Nanobody mutations against the ribonuclease VapC

Target, ribonuclease VapC: MIVDTSFVLDVIDGVEAAAEKEQALESDGVPLVIPSMTLLELYIGVGKVAQTQAERRRAEGVLASYPVADLTPSVARRAGRLLGEQMADGPDGDGPGIGKGDAAIAATALERDEPVLAADRHYEQIPGVTVETYR

Starting nanobody (VHH): QVQLQESGGGLVQAGGSLRLSCAASGSIPRLLIMGWYRQAPGKQRELVAVILRRMTRYADSVKGRFTISRDNAKNTVYLQMDSLRPEDTAVYYCNAHTYSNIFEEYWGQGTQVTVSS

The two are predicted to dock like this:
């Protein structure tokens, strides 16, 4: 199960739906894996907003609970192709509704043949991506 | 596209309080950092406060007097301003940007706060 940044932030914030989903998946023996892009996105927020060491340590403590999937050259190539193809096929300036972060997360999930655990289903715009929601 | 609408500005006496609100509408991104900036006449715009979930950052000049909070259900951020001083007089701007596209920022039109001595 590949987690996106919204799920990780909801776990950090103690959102009940995220905690219940995490517990259910752990009880079923389904590993939760942080893609490196989710890690990058989380630390942009920490870098801009966290003012105290306690806030930084809380985020780090949650992250330490999960294995990380690398942004490998293979994942990067797939992510770049997915985004580039959508830009070529997409309507004028509006785009496909996904960004570079979404493409990298989706590519990680596709290479591992795992669903994305997310707050909404926007990753389903990418062919072959399965989404599991928790709220 | 995100649209930001501020409210709650006005005239207040020194030592008084105001609460600013900023509602986000439109296609709300899954990841949104929100905050407040201010610009006094003849000065550069400066960060007042920023929030992501429960994490916050304040300018040193407002720490202990101002409190930022967010209601995720309403996509609204608040700035509670207490113990106001004449030097807090400025146009206050709501700001937001996404995690997946940091160079895309969204700004409100601004709301005037005037603190009389």
């Amino acid at each position: 199960m590949i987690v996106d940044t919204s799920f990780v932030l909801d776990v950090i914030d103690g959102v009940e739906a995220a905690a219940e989903k995490e517990q259910a998946l752990e009880s079923d023996g389904v590993p939760l894996v942080i893609p490196s892009m989710t890690l990058l996105e989380l630390y942009i927020g920490v870098g801009k907003v966290a003012q105290t060491q306690a806030e930084r340590r809380r985020a780090e403590g949650v992250l330490a609970s999960y294995p990380v999937a690398d942004l490998t050259p293979s994942v990067a190539r797939r992510a770049g192709r997915l985004l580039g193809e959508q830009m070529a096929d997409g309507p004028d300036g509006d785009g496909p509704g996904i960004g570079k972060g979404d493409a990298a997360i989706a590519a990680t999930a596709l290479e591992r043949d795992e669903p994305v655990l997310a707050a909404d289903r926007h990753y389903e715009q990418i062919p072959g991506v399965t989404v599991e929601t928790y709220r | 596209q995100v649209q930001l609408q501020e409210s709650g500005g006005g005239l207040v006496q020194a030592g008084g309080s105001l609460r600013l609100s900023c509602a986000a509408s439109g296609s709300i991104p899954r990841l949104l950092i929100m905050g407040w900036y201010r610009q006094a006449p003849g000065k550069q715009r400066e960060l007042v406060a920023v929030i992501l979930r429960r994490m916050t950052r304040y300018a040193d000049s407002v720490k202990g007097r101002f409190t930022i909070s967010r209601d995720n259900a309403k996509n609204t951020v608040y700035l509670q301003m207490d113990s106001l001083r004449p030097e807090d007089t400025a146009v206050y701007y709501c700001n937001a940007h996404t995690y997946s596209n940091i160079f895309e920022e969204y700004w409100g039109q601004g709301t005037q706060v005037t603190v009389s001595s």

The site is largely helical. Initially, the binder's CDR2 lies over target residues Gly45 to Gln51 and reaches Asp13, while CDR1 and CDR3 meet target Thr5, Leu9, Ile44 and the acidic pair Glu41 and Asp102. All structures and binding effects here are computed, not measured. Numbering is sequential along each chain and follows no antibody scheme. Each round mutates the working design, the best so far.

Round 1. L52F+R57Q changes two CDR2 residues. Leu52 rests on target Gly45 and Val49, while Arg57 hydrogen-bonds to the target backbone at Lys48 and Ala50. Predicted affinity decreases sharply relative to the starting design. No reliable binding geometry emerges, so crowding by the phenyl ring and the shorter reach of glutamine are only possible causes.

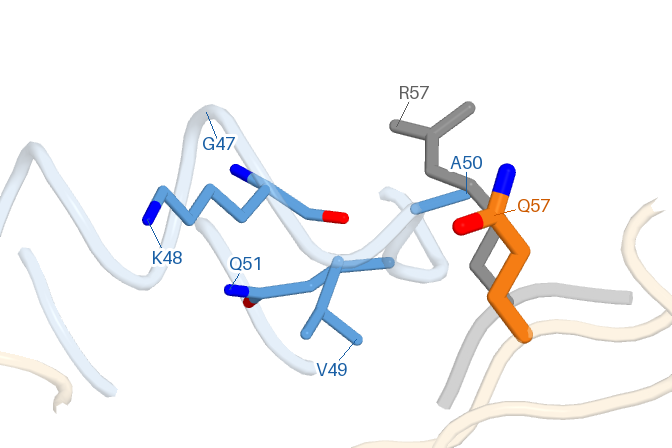
R57Q beside target Lys48, Val49, Ala50 and Gln51, with the old side chain gray, the new one orange and target residues blue. Only one of the repeated predictions is pictured each time, with dashes for its possible hydrogen bonds; a bond that most other predictions lack is treated as absent in the text.

Round 2. L52I+Y99Q+S100D alters Leu52 again, along with two CDR3 residues. Tyr99 lies against target Thr5, Leu9, Glu41 and Gly45, and Ser100 grazes Glu41. Computed affinity stands far below that of the working design. The binder cannot be placed with confidence. Removing an aromatic ring while adding an acid near target Glu41 is a plausible cost.

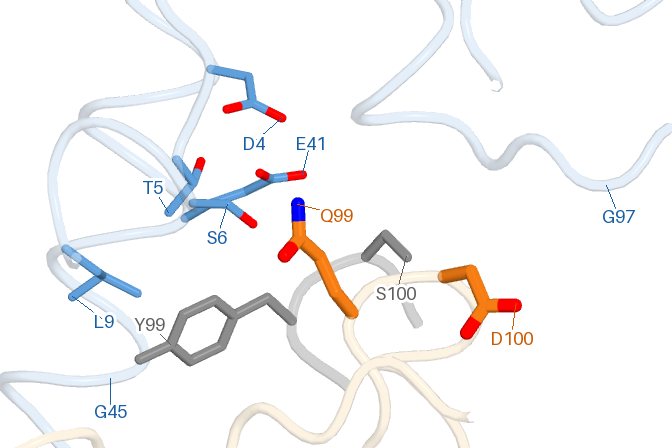
Y99Q+S100D, overlaid on the earlier design's pose, near target Thr5, Ser6, Leu9 and Glu41.

Round 3. I33L+T56I replaces CDR1 Ile33, which contacts target Lys48 and Val49, and CDR2 Thr56, which skims target Val49, Gln51 and Glu55. This form is predicted to perform much worse than the working design. Its placement is uncertain, leaving no contacts to explain why such modest mutations cost so much.

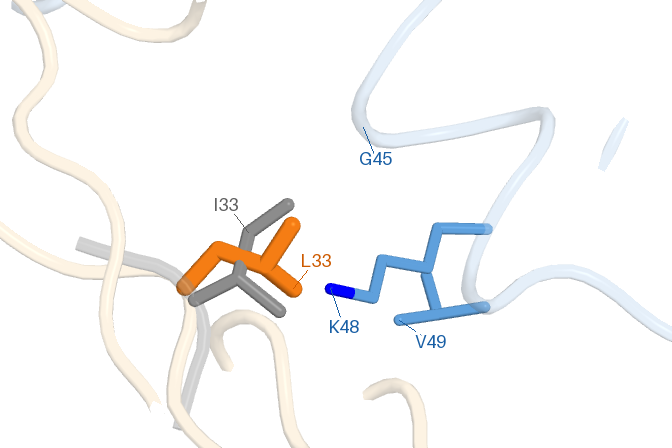
I33L with target Gly45, Lys48 and Val49.

Round 4. R53G+S100G removes two side chains. CDR2 Arg53 forms a salt bridge with target Asp10 and leans on Leu9 and Asp13, whereas CDR3 Ser100 only brushes target Glu41. The model reports improved binding, and this becomes the working design. Gly53 retains little contact, but the Gly100 backbone hydrogen-bonds to target Glu41 and to the backbone of target Gly101 and Asp102. Glycine's small size and flexibility probably let the two main chains meet, though neither mutation is tested alone.

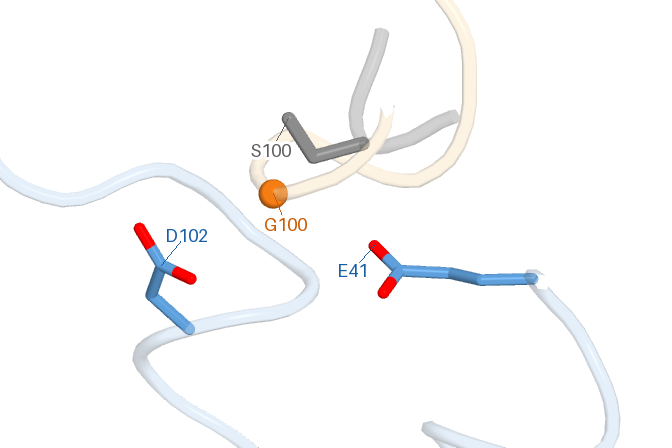
S100G with target Glu41 and Asp102.

Round 5. L52I+N95K+Y99L mutates Leu52, now touching target Leu9, Gly45, Val46 and Val49. In CDR3, Asn95 hydrogen-bonds to target Lys48, and Tyr99 covers target Thr5 and Ser6. The predicted effect on binding is negative. Ile52 loses Val46, Leu99 keeps both neighbours, and Lys95 puts a positive charge near target Lys48. Trading a hydrogen bond for repulsion seems the likeliest liability.

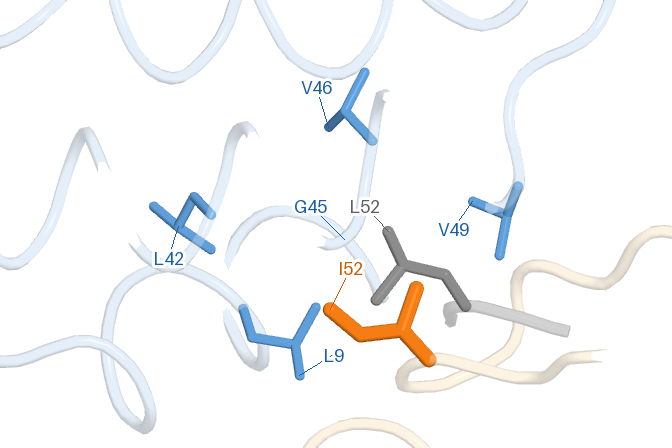
L52I among target Leu9, Gly45, Val46 and Val49.

Round 6. Y99D+N101S+F103P stays within CDR3, where Tyr99 meets target Thr5 and Ser6, Asn101 meets target Gly99, and Phe103 grazes target Ile44. What it produces in the model is much weaker binding. Asp99 sits near target Asp4, Glu41 and Asp102, Ser101 makes only glancing contact, and Pro103 has no stable partner. Repulsion among the acids probably contributes, and proline may also distort the loop.

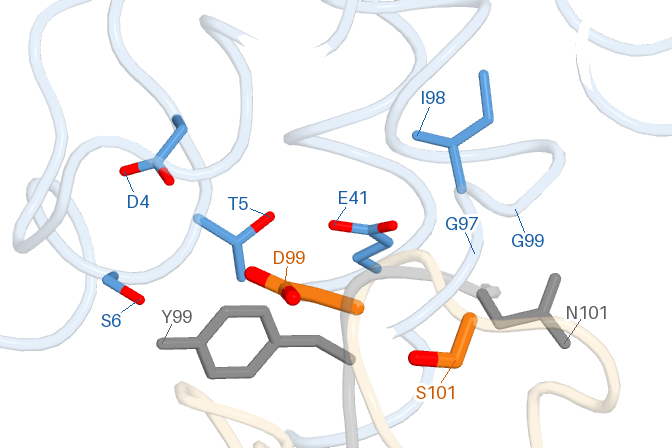
Y99D+N101S near target Asp4, Thr5, Ser6, Glu41 and Gly99.

Round 7. N101D+F103V again replaces Asn101, against target Gly99, and Phe103, at the edge of target Ile44. Predicted affinity increases over the working design, and both mutations carry forward. Asp101 forms a salt bridge with target Lys100 and hydrogen-bonds to its backbone, while Val103 settles against target Glu41 and Ile44. Charge pairing, a better fit for the smaller side chain, or both could account for the gain.

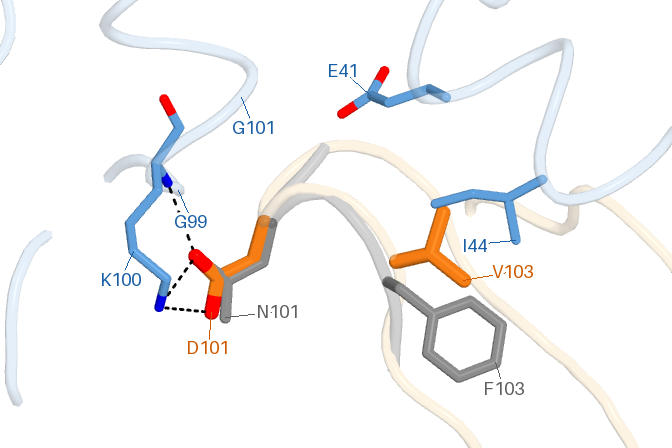
N101D+F103V with target Glu41, Ile44, Gly99 and Lys100.

Round 8. L32W+H97N changes CDR1 Leu32, on target Leu9 and Gly45, and CDR3 His97, alongside target Lys48. Modelled affinity falls far below that of the working design. Trp32 finds no lasting contact. Asn97 hydrogen-bonds to target Lys48, but the binder's framework Tyr37 loses its hold on that lysine. Lost packing at both spots may explain the drop.

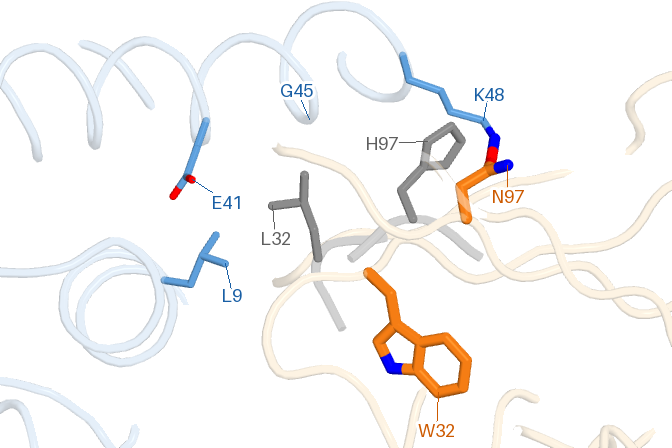
L32W+H97N with target Leu9, Glu41, Gly45 and Lys48.

Round 9. I28T+P29S+L32Y reworks CDR1. Ile28 brushes target His122, Pro29 has no consistent partner, and Leu32 touches target Leu9 and Gly45. This form performs better in the prediction and becomes the working design. Thr28 makes no stable contact, but Ser29 hydrogen-bonds to target Asp120, and Tyr32 keeps Leu9 while bonding to the backbone of target Glu41. These two hydroxyls plausibly supply the gain, although their shares cannot be separated.

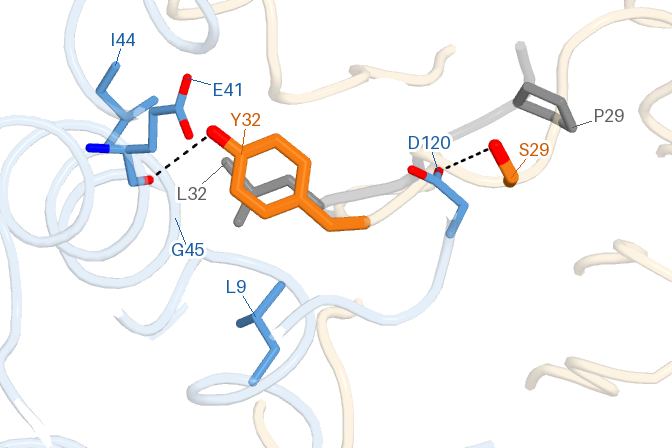
P29S+L32Y with target Leu9, Glu41, Gly45 and Asp120.

Round 10. R54I+N95R+G100Q alters three hydrogen-bonding residues. CDR2 Arg54 bonds to the backbone of target Asp13, though it sits near the like-charged target Arg58. Asn95 bonds to target Lys48, and Gly100 to target Glu41, Gly101 and Asp102. The computed effect on binding is strongly negative. No dependable complex results. Glutamine may obstruct the close backbone approach, and Arg95 may repel target Lys48, as suspected for Lys95.

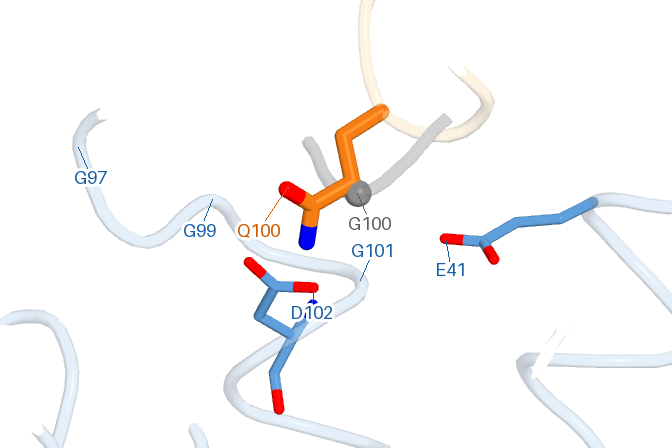
G100Q near target Glu41, Gly101 and Asp102.

Round 11. R57H+N95S+E105K acts around target Lys48. Binder Arg57 bonds to its backbone and that of target Ala50, Asn95 bonds to its side chain, and CDR3 Glu105 just reaches it. The expected result is far weaker binding. His57 still touches target Val49 and Gln51 but lacks the hydrogen bonds, Ser95 disengages, and Lys105 brings like charge to Lys48. The lysine apparently exchanges polar partners for repulsion.

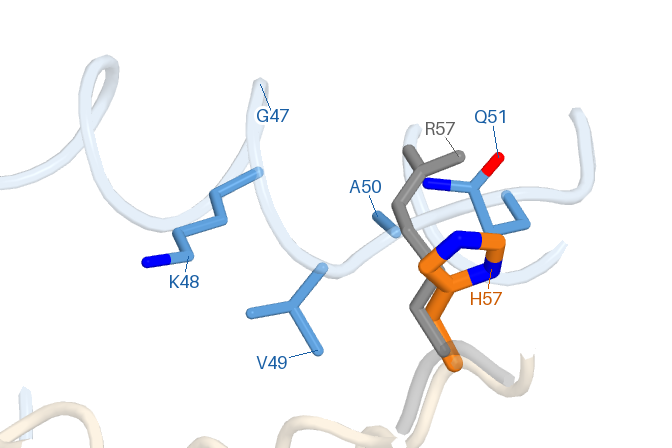
R57H beside target Lys48, Val49, Ala50 and Gln51.

Round 12. R30F+V50L+G100F spans all three CDRs. Arg30 forms salt bridges with target Asp102 and Asp120 and touches His122, Val50 contacts target Lys48 and Val49, and Gly100 makes its backbone hydrogen bonds. The model indicates severely impaired binding. Phe30 keeps only His122, Leu50 retains both neighbours, and Phe100 lies against target Gly97 and Ile98 without the former bonds. Aromatic packing seems a poor substitute for polar contacts at this acidic patch.

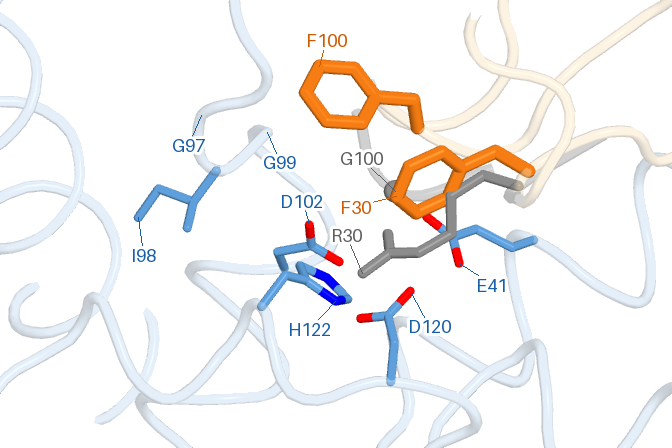
R30F+G100F with target Glu41, Gly97, Ile98, Asp102, Asp120 and His122.

Round 13. Y32E+Y99R puts charges in place of two tyrosines. Both contact target Leu9 and Glu41, and Tyr99 also covers target Thr5 and Ser6. Predicted affinity decreases steeply from the working design. The binder takes no trustworthy position. Stripping both rings from around the hydrophobic Leu9 is a reasonable suspect, and Glu32 could also repel target Glu41.

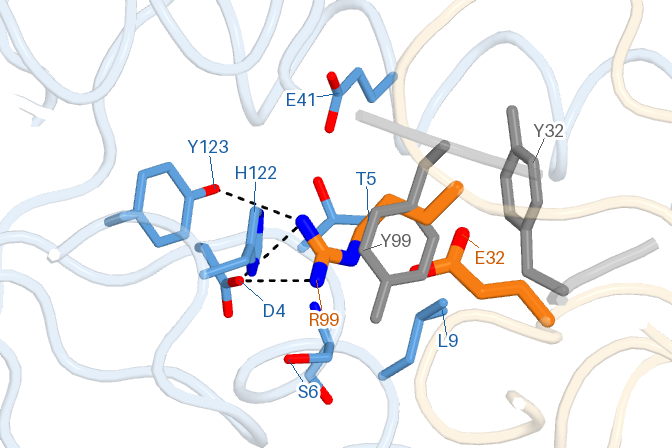
Y32E+Y99R near target Thr5, Ser6, Leu9 and Glu41.

Round 14. Y32W+I102L+E104Q changes Tyr32, with its bond to the target Glu41 backbone, and two CDR3 residues. Ile102 touches target Met37 and Lys100 and bonds through its backbone to Glu41, while Glu104 has no regular partner. Computed affinity stands below that of the working design. Trp32 spreads over target Leu9, Glu41, Ile44 and Gly45 without the hydrogen bond, Leu102 keeps only Met37, and Gln104 stays free. Broader packing apparently does not repay the lost bonds.

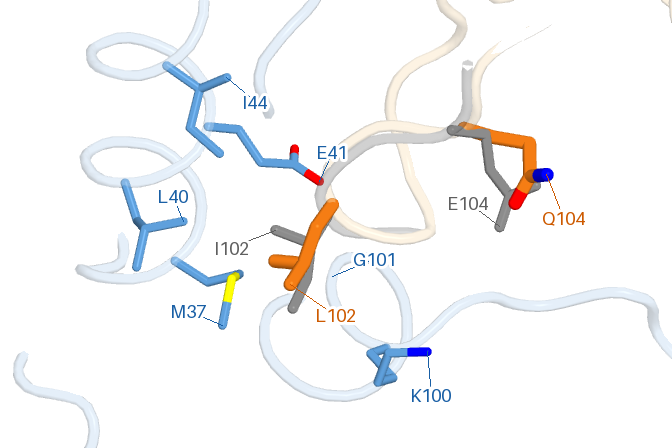
I102L+E104Q with target Met37, Glu41, Ile44 and Lys100.

Round 15. M55I+R57Y returns to CDR2, where Met55 lies across target Val46, Val49, Ala50 and Glu55, and Arg57 bonds to the target backbone at Lys48 and Ala50. This form is expected to perform far worse than the working design. Ile55 merely grazes target Ala59, Tyr57 touches only target Val49, and binder Ile33 and Leu52 both lose Val49. Long, flexible side chains may follow this helix end better than branched or rigid ones.

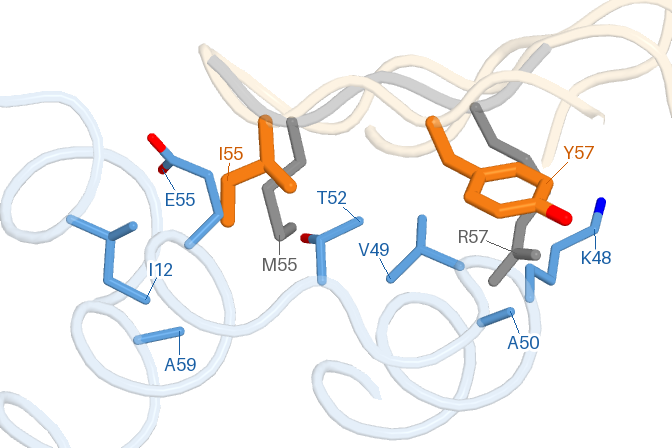
M55I+R57Y with target Lys48, Val49, Ala50, Glu55 and Ala59.

Round 16. T56S+R57P replaces Thr56, whose backbone bonds to target Glu55, and the same Arg57. The modelled effect on binding is heavily negative. Ser56 loses steady contact, and Pro57 touches target Val49 and Gln51 without hydrogen bonds. As with histidine and tyrosine, packing alone seems unable to replace arginine's hydrogen-bond donors.

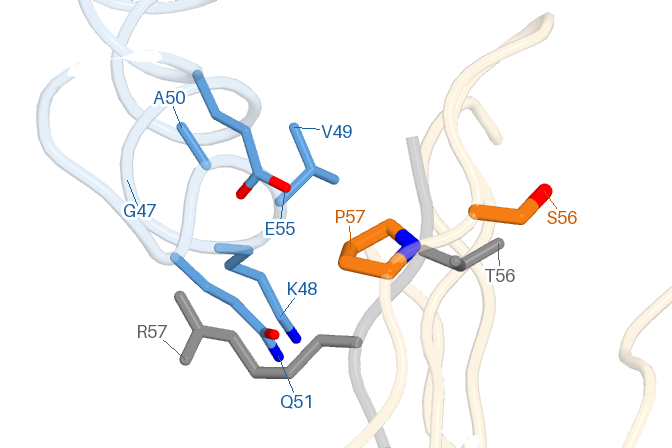
T56S+R57P beside target Lys48, Val49, Ala50, Gln51 and Glu55.

Round 17. S29F+Y32L+Y99F removes three hydroxyls. Ser29 bonds to target Asp120, Tyr32 bonds to the target Glu41 backbone, and Tyr99 covers target Thr5, Ser6, Leu9 and Glu41. What this produces is weaker predicted binding, so the working design stays. Phe29 contacts target Arg135 instead, Leu32 keeps only Leu9, and Phe99 preserves the tyrosine's contacts. The missing CDR1 hydrogen bonds are therefore the likelier cause.

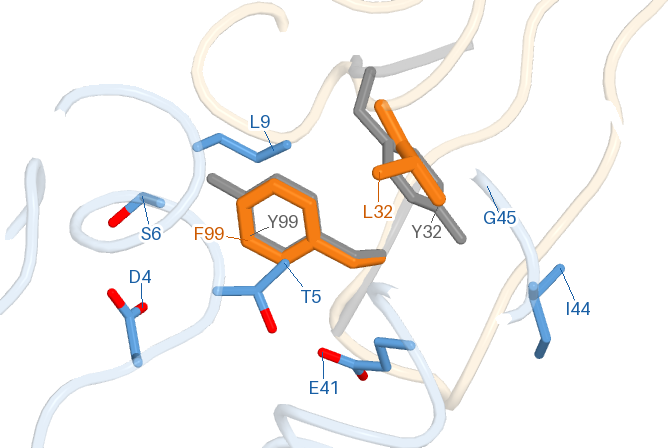
Y32L+Y99F with target Thr5, Ser6, Leu9 and Glu41.

The best design overall comes from round 9 and carries I28T+P29S+L32Y+R53G+S100G+N101D+F103V. It is predicted to bind far better than the start, with a confidently modelled interface.

Final nanobody: QVQLQESGGGLVQAGGSLRLSCAASGSTSRLYIMGWYRQAPGKQRELVAVILGRMTRYADSVKGRFTISRDNAKNTVYLQMDSLRPEDTAVYYCNAHTYGDIVEEYWGQGTQVTVSS

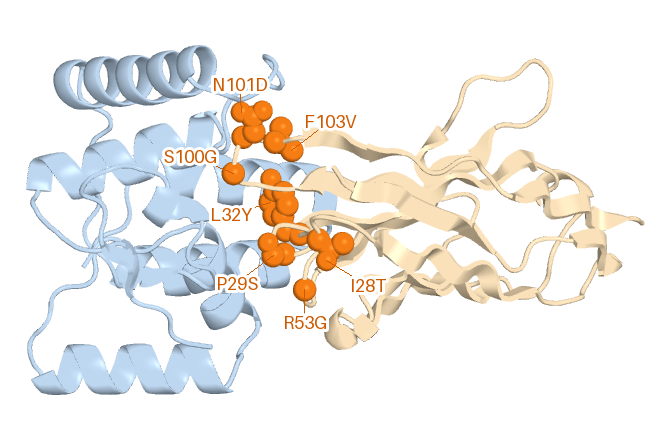
The whole final complex, with the target pale blue, the binder pale orange and side chains that differ from the start as orange spheres.

Because every round combines mutations, the preferences of single positions are inferences. At the target's acidic patch of Glu41, Asp102 and Asp120, the predictions favor a binder with a small hydrogen-bond donor at 29, arginine at 30, and glycine at 100 for close backbone pairing. Binder Asp101 complements target Lys100, while aliphatic Ile102 and Val103 cover target Met37 and Ile44. Around target Leu9, they favor tyrosine at binder position 32, which both packs and hydrogen-bonds, and an aromatic ring at 99.

Around target Val49, the predictions favor keeping the binder's hydrophobic Ile33, Val50, Leu52 and Met55, with Arg57 bonding to the target backbone and Tyr37, Asn95 and His97 giving target Lys48 polar partners. They disfavor designs with positive charge at binder positions 95 or 105, acids at 32, 99 or 100, tryptophan at 32, a bulky side chain at 100, or any of the tested replacements for Arg57.